The target is an EthD domain-containing protein.

Target sequence: MTIRVAVCYGQPDDPAAFDEHYERVHIPLASKVPGLTGYTYSKASSLDGSAPPYYSVASLFFPDAETLRAGLTSPEMAAAAGDVPNFATGGATLFTHEEVSVLDVG

Starting antibody Fv, numbered sequentially along each chain: VH: QVQLQESGPGLVKPSQTLSLTCSFSGFSLSTYGTTVGWIRQPSGKGLEWLAHIWDDGYTAYNPSLKSRLTISKDTSKNQVSLKITSVTAADTAVYFCAHVDILIGALAYWGQGTLVTVSS VL: DIQMTQSTSSLSASVGDRVTITCRASQSIMNFLNWYQQKPGKAVKLLIYYASNLQSGVPSRFSGSGSGTDYTLTISSLQQEDFATYFCQQLEPDSWTFGQGTKLEIK

The predicted pose of the binder on its target:
């Protein structure tokens, strides 16, 4: 079982400042969360060229509910959460779900 | 908008079982990483954590009270319940339910509290 | 389990005073500490999370600081509505540990 914690960031006031802080400060903090089996982030684009609903989407992956619970309540997660106001001027939306694989082509 | 509301009997006689229900909206215990718990406050005293339950059914209890506590959930009804057996006057308190905002790692959402009095 | 200690149970102050409330953890908690306010007969309210971040809607006269085991809540200029009990708290998977509370009373 793989559980994803998705963090969707709204459009920031200063995208260059967001990107610089996220990569330099936030990624090192969030990468320390115990139990992660993966961590990805991205900047969104719409297929039609319009503004996407979110500026950036990050994913934190955990192998099961027990590991997720330990990660969410860790000091490392608290440090990452405490850093979010330093860059996420457009807000952050967090949700979780199970990843169910329907195709794995390698 | 997250909301929680406690309901309970108001008055319970000594030696009986106290049953409390937390009804909530704006989130679900079907969501991974979700937790709801109970905290009580005797008159003029501090906050005493009692128990909490996670979306996957994992439970944690205050060790000093564990033998008398049972927390359970009904995910489809958006409810979490607490039972306290063999109550005494020391169990007279305001009982709160609360929910962690996992983005900030804190109890951001509390019910208004419900008073339970244990009296003959 | 981590124990949270608020050594001062009550504190008297006047409107306009600068007030500092302290909390000590039994071991280092790396700023994973929250502060709550409770007025008599009212619901508990989150003030500060992760030691120093203000919750939405909390007046800027509130601030949090500290590191390691020692943390403080400061009210820079006390207002009439700030007379309440203040609790620190650390969140663990197996325990939601509160300090004993510090009651802030009018002088």
């Amino acid at each position: 079982m793989t559980i994803r914690v998705a963090v969707c960031y709204g459009q920031p006031d200063d995208p260059a400042a967001f990107d610089e802080h996220y990569e330099r400060v936030h990624i090192p903090l969030a990468s320390k969360v115990p139990g992660l089996t993966g961590y990805t982030y991205s900047k969104a684009s719409s297929l039609d060229g319009s503004a996407p609903p979110y500026y950036s989407v990050a994913s934190l992956f955990f192998p099961d509910a027990e590991t997720l619970r330990a990660g969410l309540t860790s000091p490392e997660m608290a440090a990452a959460a405490g850093d979010v106001p330093n860059f996420a001027t457009g807000g952050a939306t967090l949700f979780t779900h199970e990843e169910v694989s329907v195709l794995d082509v390698g | 908008q997250v909301q929680l509301q406690e309901s309970g009997p108001g008055l319970v006689k000594p030696s009986q079982t106290l049953s409390l229900t937390c009804s909530f909206s704006g989130f679900s215990l079907s969501t991974y990483g979700t937790t709801v718990g109970w905290i009580r406050q005797p008159s003029g005293k501090g906050l005493e954590w009692l128990a909490h339950i996670w979306d996957d059914g994992y439970t944690a209890y205050n060790p000093s009270l564990k033998s008398r506590l049972t927390i359970s959930k009904d995910t489809s009804k958006n409810q979490v319940s607490l039972k306290i057996t063999s109550v005494t006057a020391a169990d007279t308190a305001v009982y709160f339910c609360a929910h962690v905002d996992i983005l900030i790692g804190a109890l951001a959402y509390w019910g208004q509290g419900t008073l339970v009095t244990v009296s003959s | 389990d981590i124990q949270m200690t608020q050594s001062t149970s009550s504190l008297s102050a006047s409107v306009g005073d600068r007030v500092t409330i302290t909390c000590r953890a039994s071991q280092s908690i790396m700023n994973f500490l929250n502060w709550y306010q409770q007025k008599p007969g009212k619901a508990v309210k989150l003030l500060i999370y992760y030691a120093s971040n203000l919750q939405s809607g909390v007046p800027s006269r509130f601030s949090g600081s500290g590191s390691g085991t020692d943390y403080t809540l400061t009210i820079s200029s006390l207002q009439q509505e700030d007379f309440a009990t203040y609790f620190c708290q650390q969140l663990e998977p197996d325990s939601w540990t509160f300090g004993q509370g510090t009651k802030l009373e009018i002088k």

All structures here are predicted, and every verdict on binding is computed from them rather than measured.

## Trial 1: Heavy Tyr58

Heavy Tyr58, in CDR-H2, rests against target Arg69. What does Tyr58→Asp do?

Result: The variant is a much poorer predicted binder, and the starting design remains the parent sequence. No reliable pose emerges, which suggests that a short acid cannot substitute for the ring, even beside an arginine.

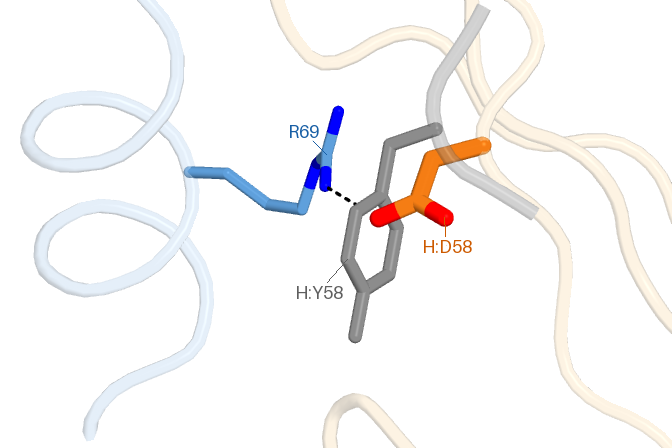
Heavy Tyr58→Asp beside target Arg69, with the old side chain gray, the new one orange and the target blue. These views use one predicted model apiece and draw its polar contacts as dashes; a bond that most other predictions lack is treated as absent in the text.

## Trial 2: Light Pro93

Light Pro93, in CDR-L3, contacts target Thr73. How does Pro93→Glu fare?

Result: It is predicted to stabilize the complex greatly and joins the parent sequence. Glutamate keeps the Thr73 contact and reaches target Arg69, forming a salt bridge that probably explains the gain.

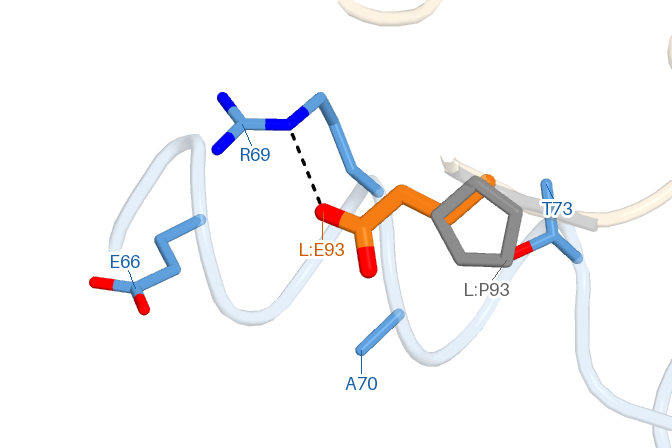
Light Pro93→Glu with target Glu66, Arg69, Ala70 and Thr73.

## Trial 3: Heavy Gly33

Heavy Gly33, in CDR-H1, grazes target Leu68 and Leu72. What follows from Gly33→Lys?

Result: This is a far poorer predicted binder, with no dependable placement on the target. A long, charged side chain probably finds neither room nor a partner beside these helical leucines.

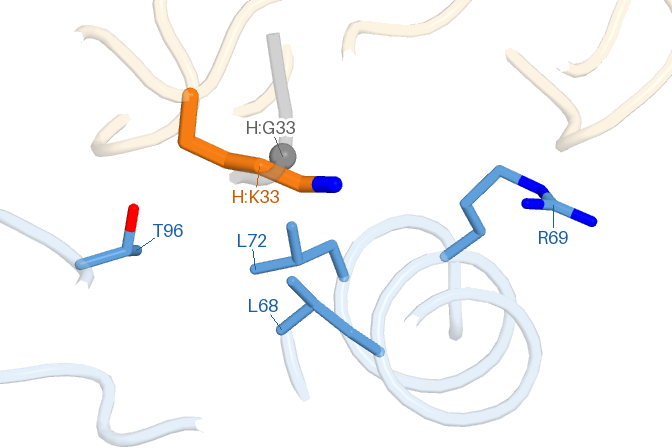
Heavy Gly33→Lys, laid onto the parent's pose, with target Leu68, Arg69, Leu72 and Thr96.

## Trial 4: Light Tyr50 and Asn53

In CDR-L2, light Tyr50 covers target Ala78, Ala79 and Gly82, while light Asn53 hydrogen-bonds to the Gly82 backbone. What do Tyr50→Arg and Asn53→Phe do together?

Result: The pair is predicted to destabilize the complex. Arginine meets target Ala78 and hydrogen-bonds to the Ala81 backbone, while phenylalanine touches Gly82 and Pro85 but cannot make the old hydrogen bond. Contacts also shift in CDR-L1, and CDR-H3 loses some packing against target Ala92 and Leu94. The antibody may sit differently, though neither replacement can be singled out.

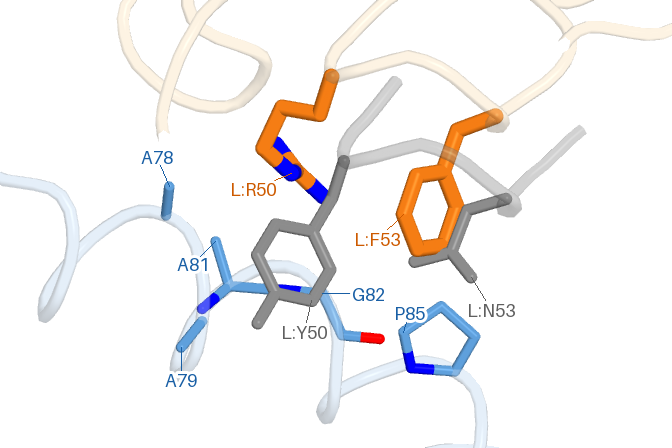
Light Tyr50→Arg and Asn53→Phe with target Ala78, Ala79, Ala81, Gly82 and Pro85.

## Trial 5: Light Phe32

Light Phe32, in CDR-L1, lies against target Thr73, Ser74 and Ala78. How does Phe32→Ile compare?

Result: Predicted binding is about the same, so the parent sequence stays. Isoleucine touches target Pro75 and Ala78, and light Tyr50 trades target Ala79 for Ala81. An aromatic ring seems dispensable here.

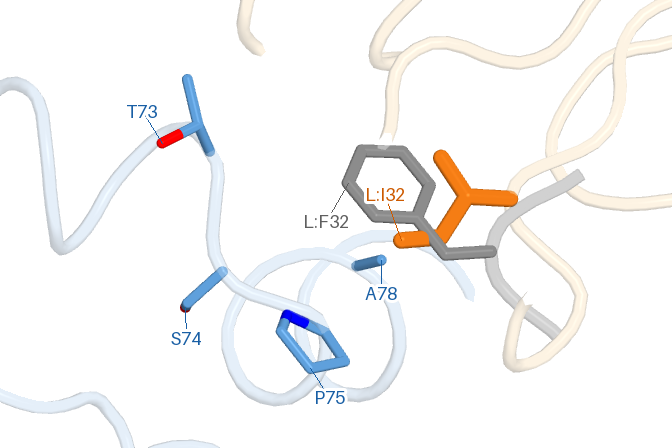
Light Phe32→Ile with target Thr73, Ser74, Pro75 and Ala78.

## Trial 6: Light Glu92

Light Glu92, in CDR-L3, only brushes target Thr73. What is the effect of Glu92→Gln?

Result: The complex's predicted stability is essentially unchanged, and the replacement is not kept. Glutamine makes the same glancing contact, so the charge appears to matter little.

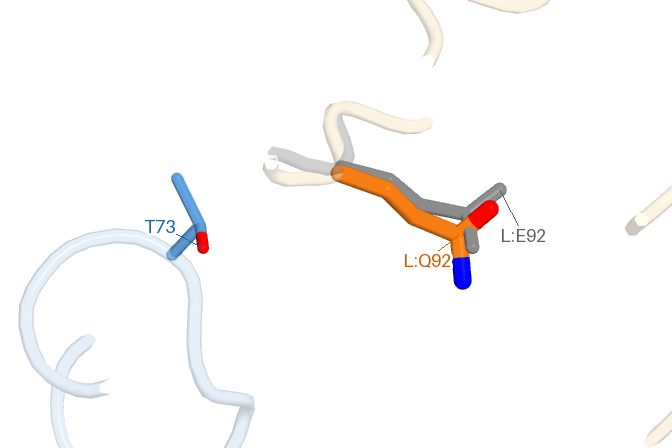
Light Glu92→Gln beside target Thr73.

## Trial 7: Heavy Ile102

Heavy Ile102, in CDR-H3, contacts target Leu72 on a helix and Leu94 on a strand. What happens with Ile102→Asn?

Result: The variant is a poorer predicted binder. Asparagine retains only Leu72, and neighboring heavy Leu103 loses target Ala92. A polar amide likely suits this hydrophobic patch less well.

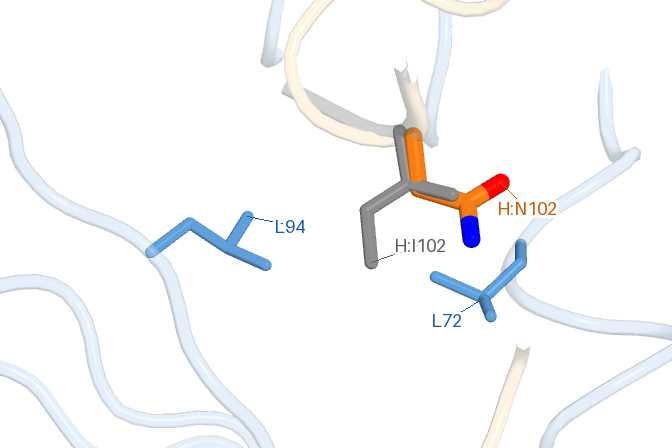
Heavy Ile102→Asn with target Leu72 and Leu94.

## Trial 8: Heavy Tyr32 and light Phe32

Heavy Tyr32, in CDR-H1, touches target Met1, Ile3, His97 and Glu98, with a hydrogen bond to Glu98 and a backbone hydrogen bond to Thr96. Light Phe32 meets target Thr73, Ser74 and Ala78. How do heavy Tyr32→Pro and light Phe32→Asn fare together?

Result: They give a better predicted binder, and both enter the parent sequence. Proline keeps the backbone bond and sits against target Ile3, Thr96 and His97, giving up Met1 and Glu98. Asparagine touches only target Ala78. Proline may stiffen the loop against the strand, but the gain cannot be assigned to either replacement alone.

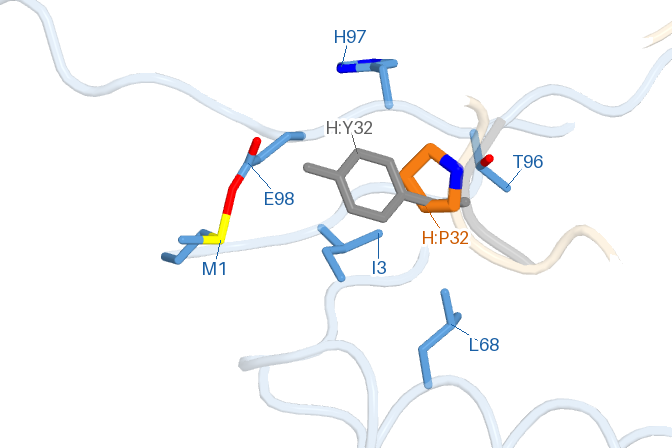
Heavy Tyr32→Pro with target Met1, Ile3, Leu68, Thr96, His97 and Glu98.

## Trial 9: Heavy Asp55

Heavy Asp55, in CDR-H2, has no consistent contact with the target. What does Asp55→Trp do?

Result: Tryptophan is predicted to stabilize the complex and is carried forward. It lies across target Ala65, Leu68 and Arg69, while light Glu93 loses its contacts with target Arg69 and Thr73, salt bridge included. The added packing on the helix apparently outweighs that loss.

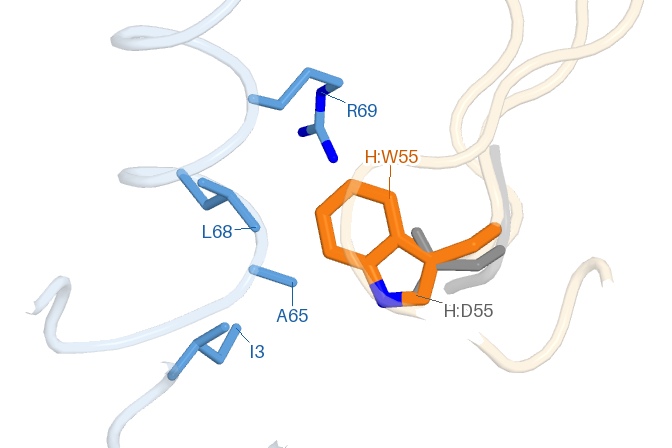
Heavy Asp55→Trp with target Ile3, Ala65, Leu68 and Arg69.

## Trial 10: Heavy Pro32

Heavy Pro32 contacts target Ile3, Thr96 and His97 and has a backbone hydrogen bond to Thr96. What comes of Pro32→Asn?

Result: A much poorer predicted binder emerges. The hydrogen bond survives, but packing shrinks to Ile3 alone. Lost contact and a looser loop are both plausible causes.

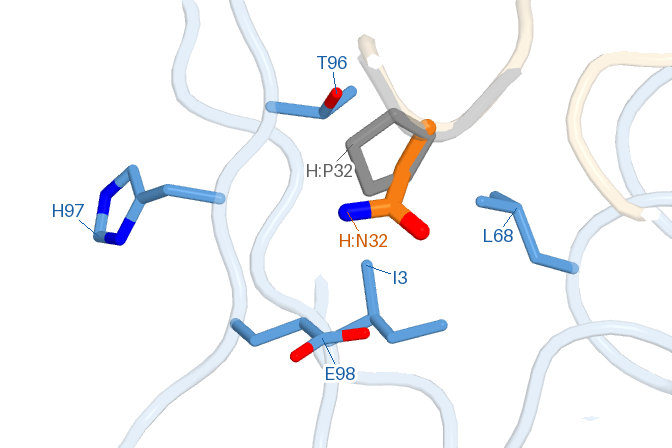
Heavy Pro32→Asn with target Ile3, Leu68, Thr96, His97 and Glu98.

## Trial 11: Heavy Leu103

Heavy Leu103, in CDR-H3, leans on target strand residues Ala92 and Leu94. How does Leu103→Thr compare?

Result: It is predicted to destabilize the complex. Threonine only skims target Ala81 and Leu94, and is probably too short and polar to cover this surface.

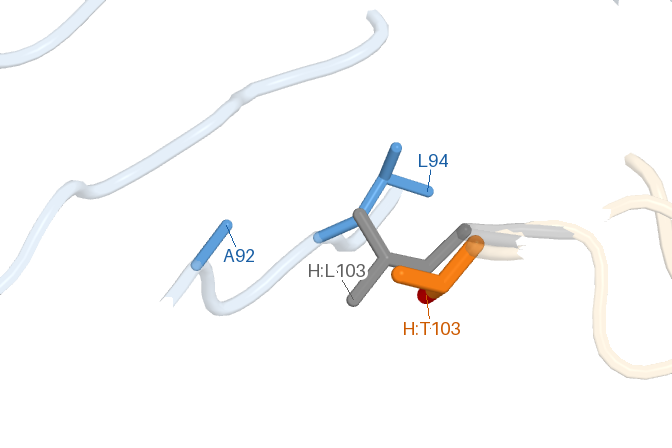
Heavy Leu103→Thr with target Ala92 and Leu94.

## Trial 12: Heavy Pro32

Heavy Pro32 still sits against target Ile3, Thr96 and His97. What about Pro32→Val?

Result: Valine is predicted to destabilize the complex severely. It keeps the backbone bond and touches target Ile3, Thr96 and Glu98, but not His97. Since polar and nonpolar replacements both fare badly, proline's ring shape and backbone constraint probably matter more than hydrophobicity.

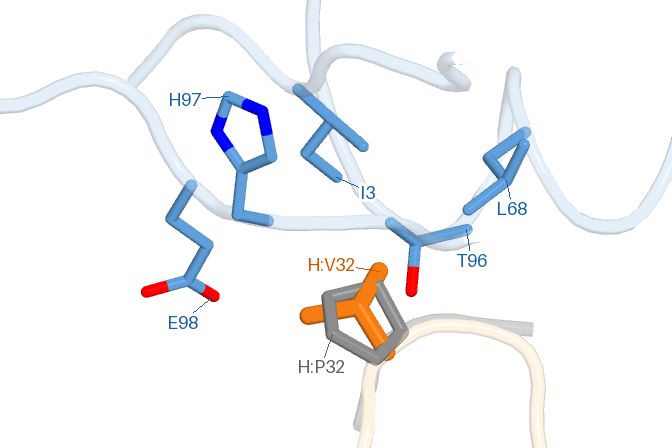
Heavy Pro32→Val with target Ile3, Leu68, Thr96, His97 and Glu98.

## Trial 13: Heavy Asp56 and light Tyr49

Heavy Asp56, in CDR-H2, touches target Ala65 and forms a salt bridge with Arg69. Light Tyr49, in the framework, contacts target Pro85. What do heavy Asp56→Asn and light Tyr49→Arg do together?

Result: The variant is a far poorer predicted binder and cannot be placed with confidence. Losing the salt bridge, the ring against Pro85, or both could be responsible.

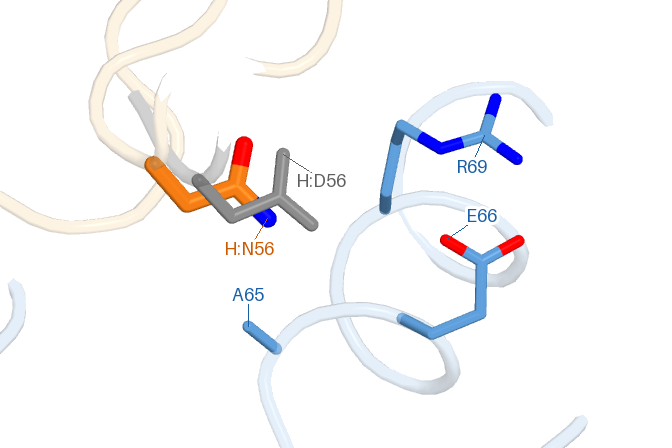
Heavy Asp56→Asn with target Ala65, Glu66 and Arg69.

## Trial 14: Light Tyr50 and Asp94

Light Tyr50 covers target Ala78, Ala79 and Gly82, and light Asp94, in CDR-L3, meets target Thr73. What follows from Tyr50→Met with Asp94→Leu?

Result: Together they are predicted to destabilize the complex greatly. Methionine keeps Ala78 and Gly82 but misses Ala79, while leucine touches target Arg69 and Thr73. A flat ring may suit those small helix residues better, or removing an acid near Arg69 may be costly; the trial cannot separate the two.

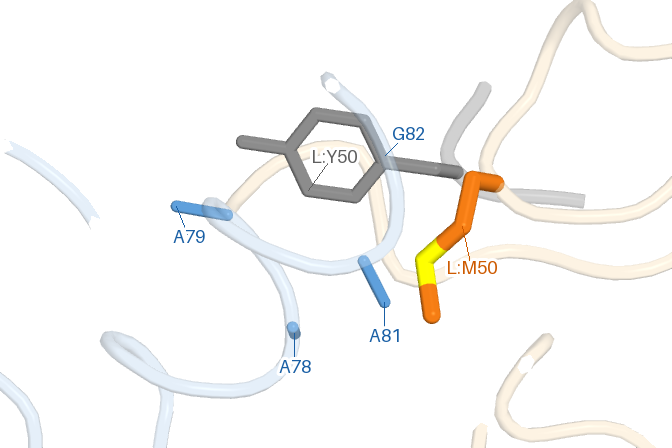
Light Tyr50→Met with target Ala78, Ala79, Ala81 and Gly82.

## Trial 15: Light Glu92

Light Glu92 now grazes target Thr73 and Pro75. How does Glu92→Gly fare?

Result: This is a poorer predicted binder. Glycine still brushes Thr73, light Met30 gains contact with target Pro75, and light Glu93 recovers its salt bridge to target Arg69. These contacts do not explain the decline, though added loop flexibility might.

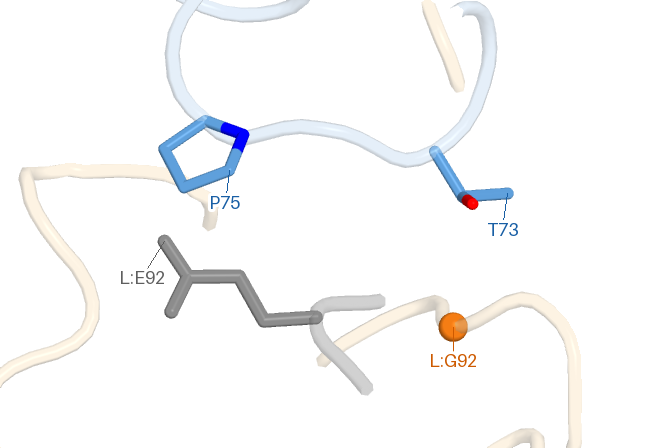
Light Glu92→Gly with target Thr73 and Pro75.

## Trial 16: Heavy Trp55

Heavy Trp55 spans target Ala65, Leu68 and Arg69. What is the effect of Trp55→Phe?

Result: The two are comparable predicted binders, and the parent sequence keeps tryptophan. Phenylalanine touches just Ala65 and Leu68, suggesting that covering this nonpolar pair is the main contribution.

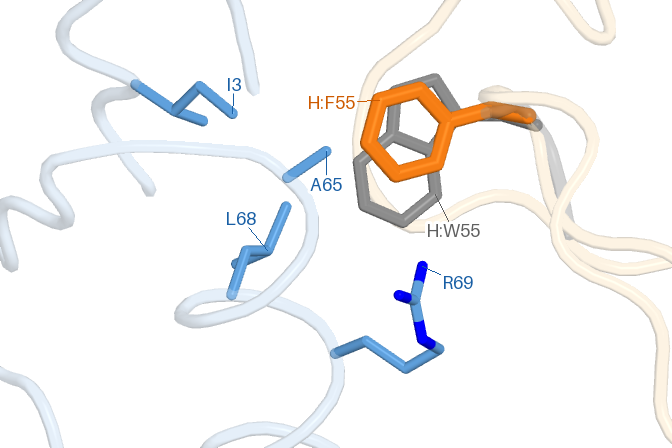
Heavy Trp55→Phe with target Ile3, Ala65, Leu68 and Arg69.

## Trial 17: Heavy Leu103

Heavy Leu103 rests on target Ala92 and Leu94. What happens with Leu103→Ile?

Result: Isoleucine makes a poorer predicted binder. It holds Leu94 but loses Ala92. Like threonine, it branches close to the backbone, so leucine's shape and reach seem to count beyond hydrophobicity alone.

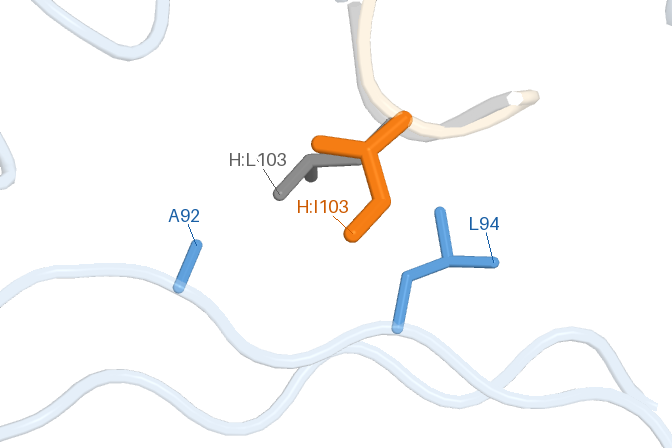
Heavy Leu103→Ile with target Ala92 and Leu94.

## What the predictions favor

The best design, from trial 9, is a far better predicted binder than the start and has a confidently modelled interface. It carries heavy Tyr32→Pro and Asp55→Trp, with light Phe32→Asn and Pro93→Glu.

Its sequence: VH: QVQLQESGPGLVKPSQTLSLTCSFSGFSLSTPGTTVGWIRQPSGKGLEWLAHIWWDGYTAYNPSLKSRLTISKDTSKNQVSLKITSVTAADTAVYFCAHVDILIGALAYWGQGTLVTVSS VL: DIQMTQSTSSLSASVGDRVTITCRASQSIMNNLNWYQQKPGKAVKLLIYYASNLQSGVPSRFSGSGSGTDYTLTISSLQQEDFATYFCQQLEEDSWTFGQGTKLEIK

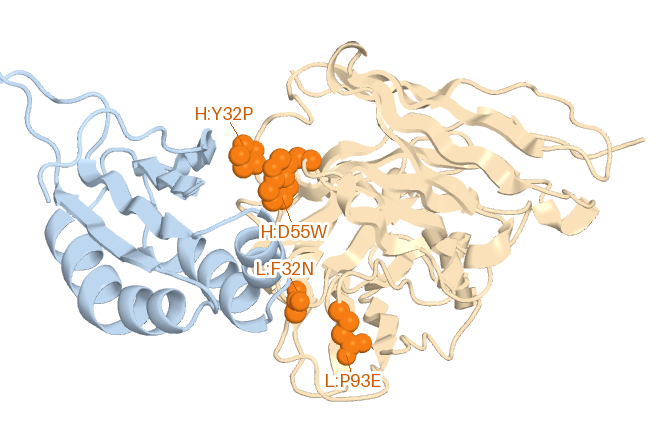
The final complex, with the target pale blue, the antibody pale orange and side chains that differ from the start as orange spheres.

Along the target's strands, the predictions favor proline at heavy 32, with its backbone bond to target Thr96, and hydrophobic heavy Ile102 and Leu103 against the patch around target Leu94. On the helix bearing target Arg69, they favor an aromatic ring at heavy 55 and tyrosine at heavy 58. Acids able to reach that arginine also appear useful, although heavy Asp56 is tested only in a pair and the light Glu93 salt bridge is absent from the final model. Paired trials give tentative support to keeping light Tyr49, Tyr50 and Asn53 against the target stretch from Ala78 to Pro85. Light 32 is more tolerant, and light 92 accepts glutamine.

The predictions argue against lysine at heavy 33, aspartate at heavy 58, asparagine or valine in place of heavy Pro32, a polar amide at heavy 102, β-branched side chains at heavy 103 and glycine at light 92.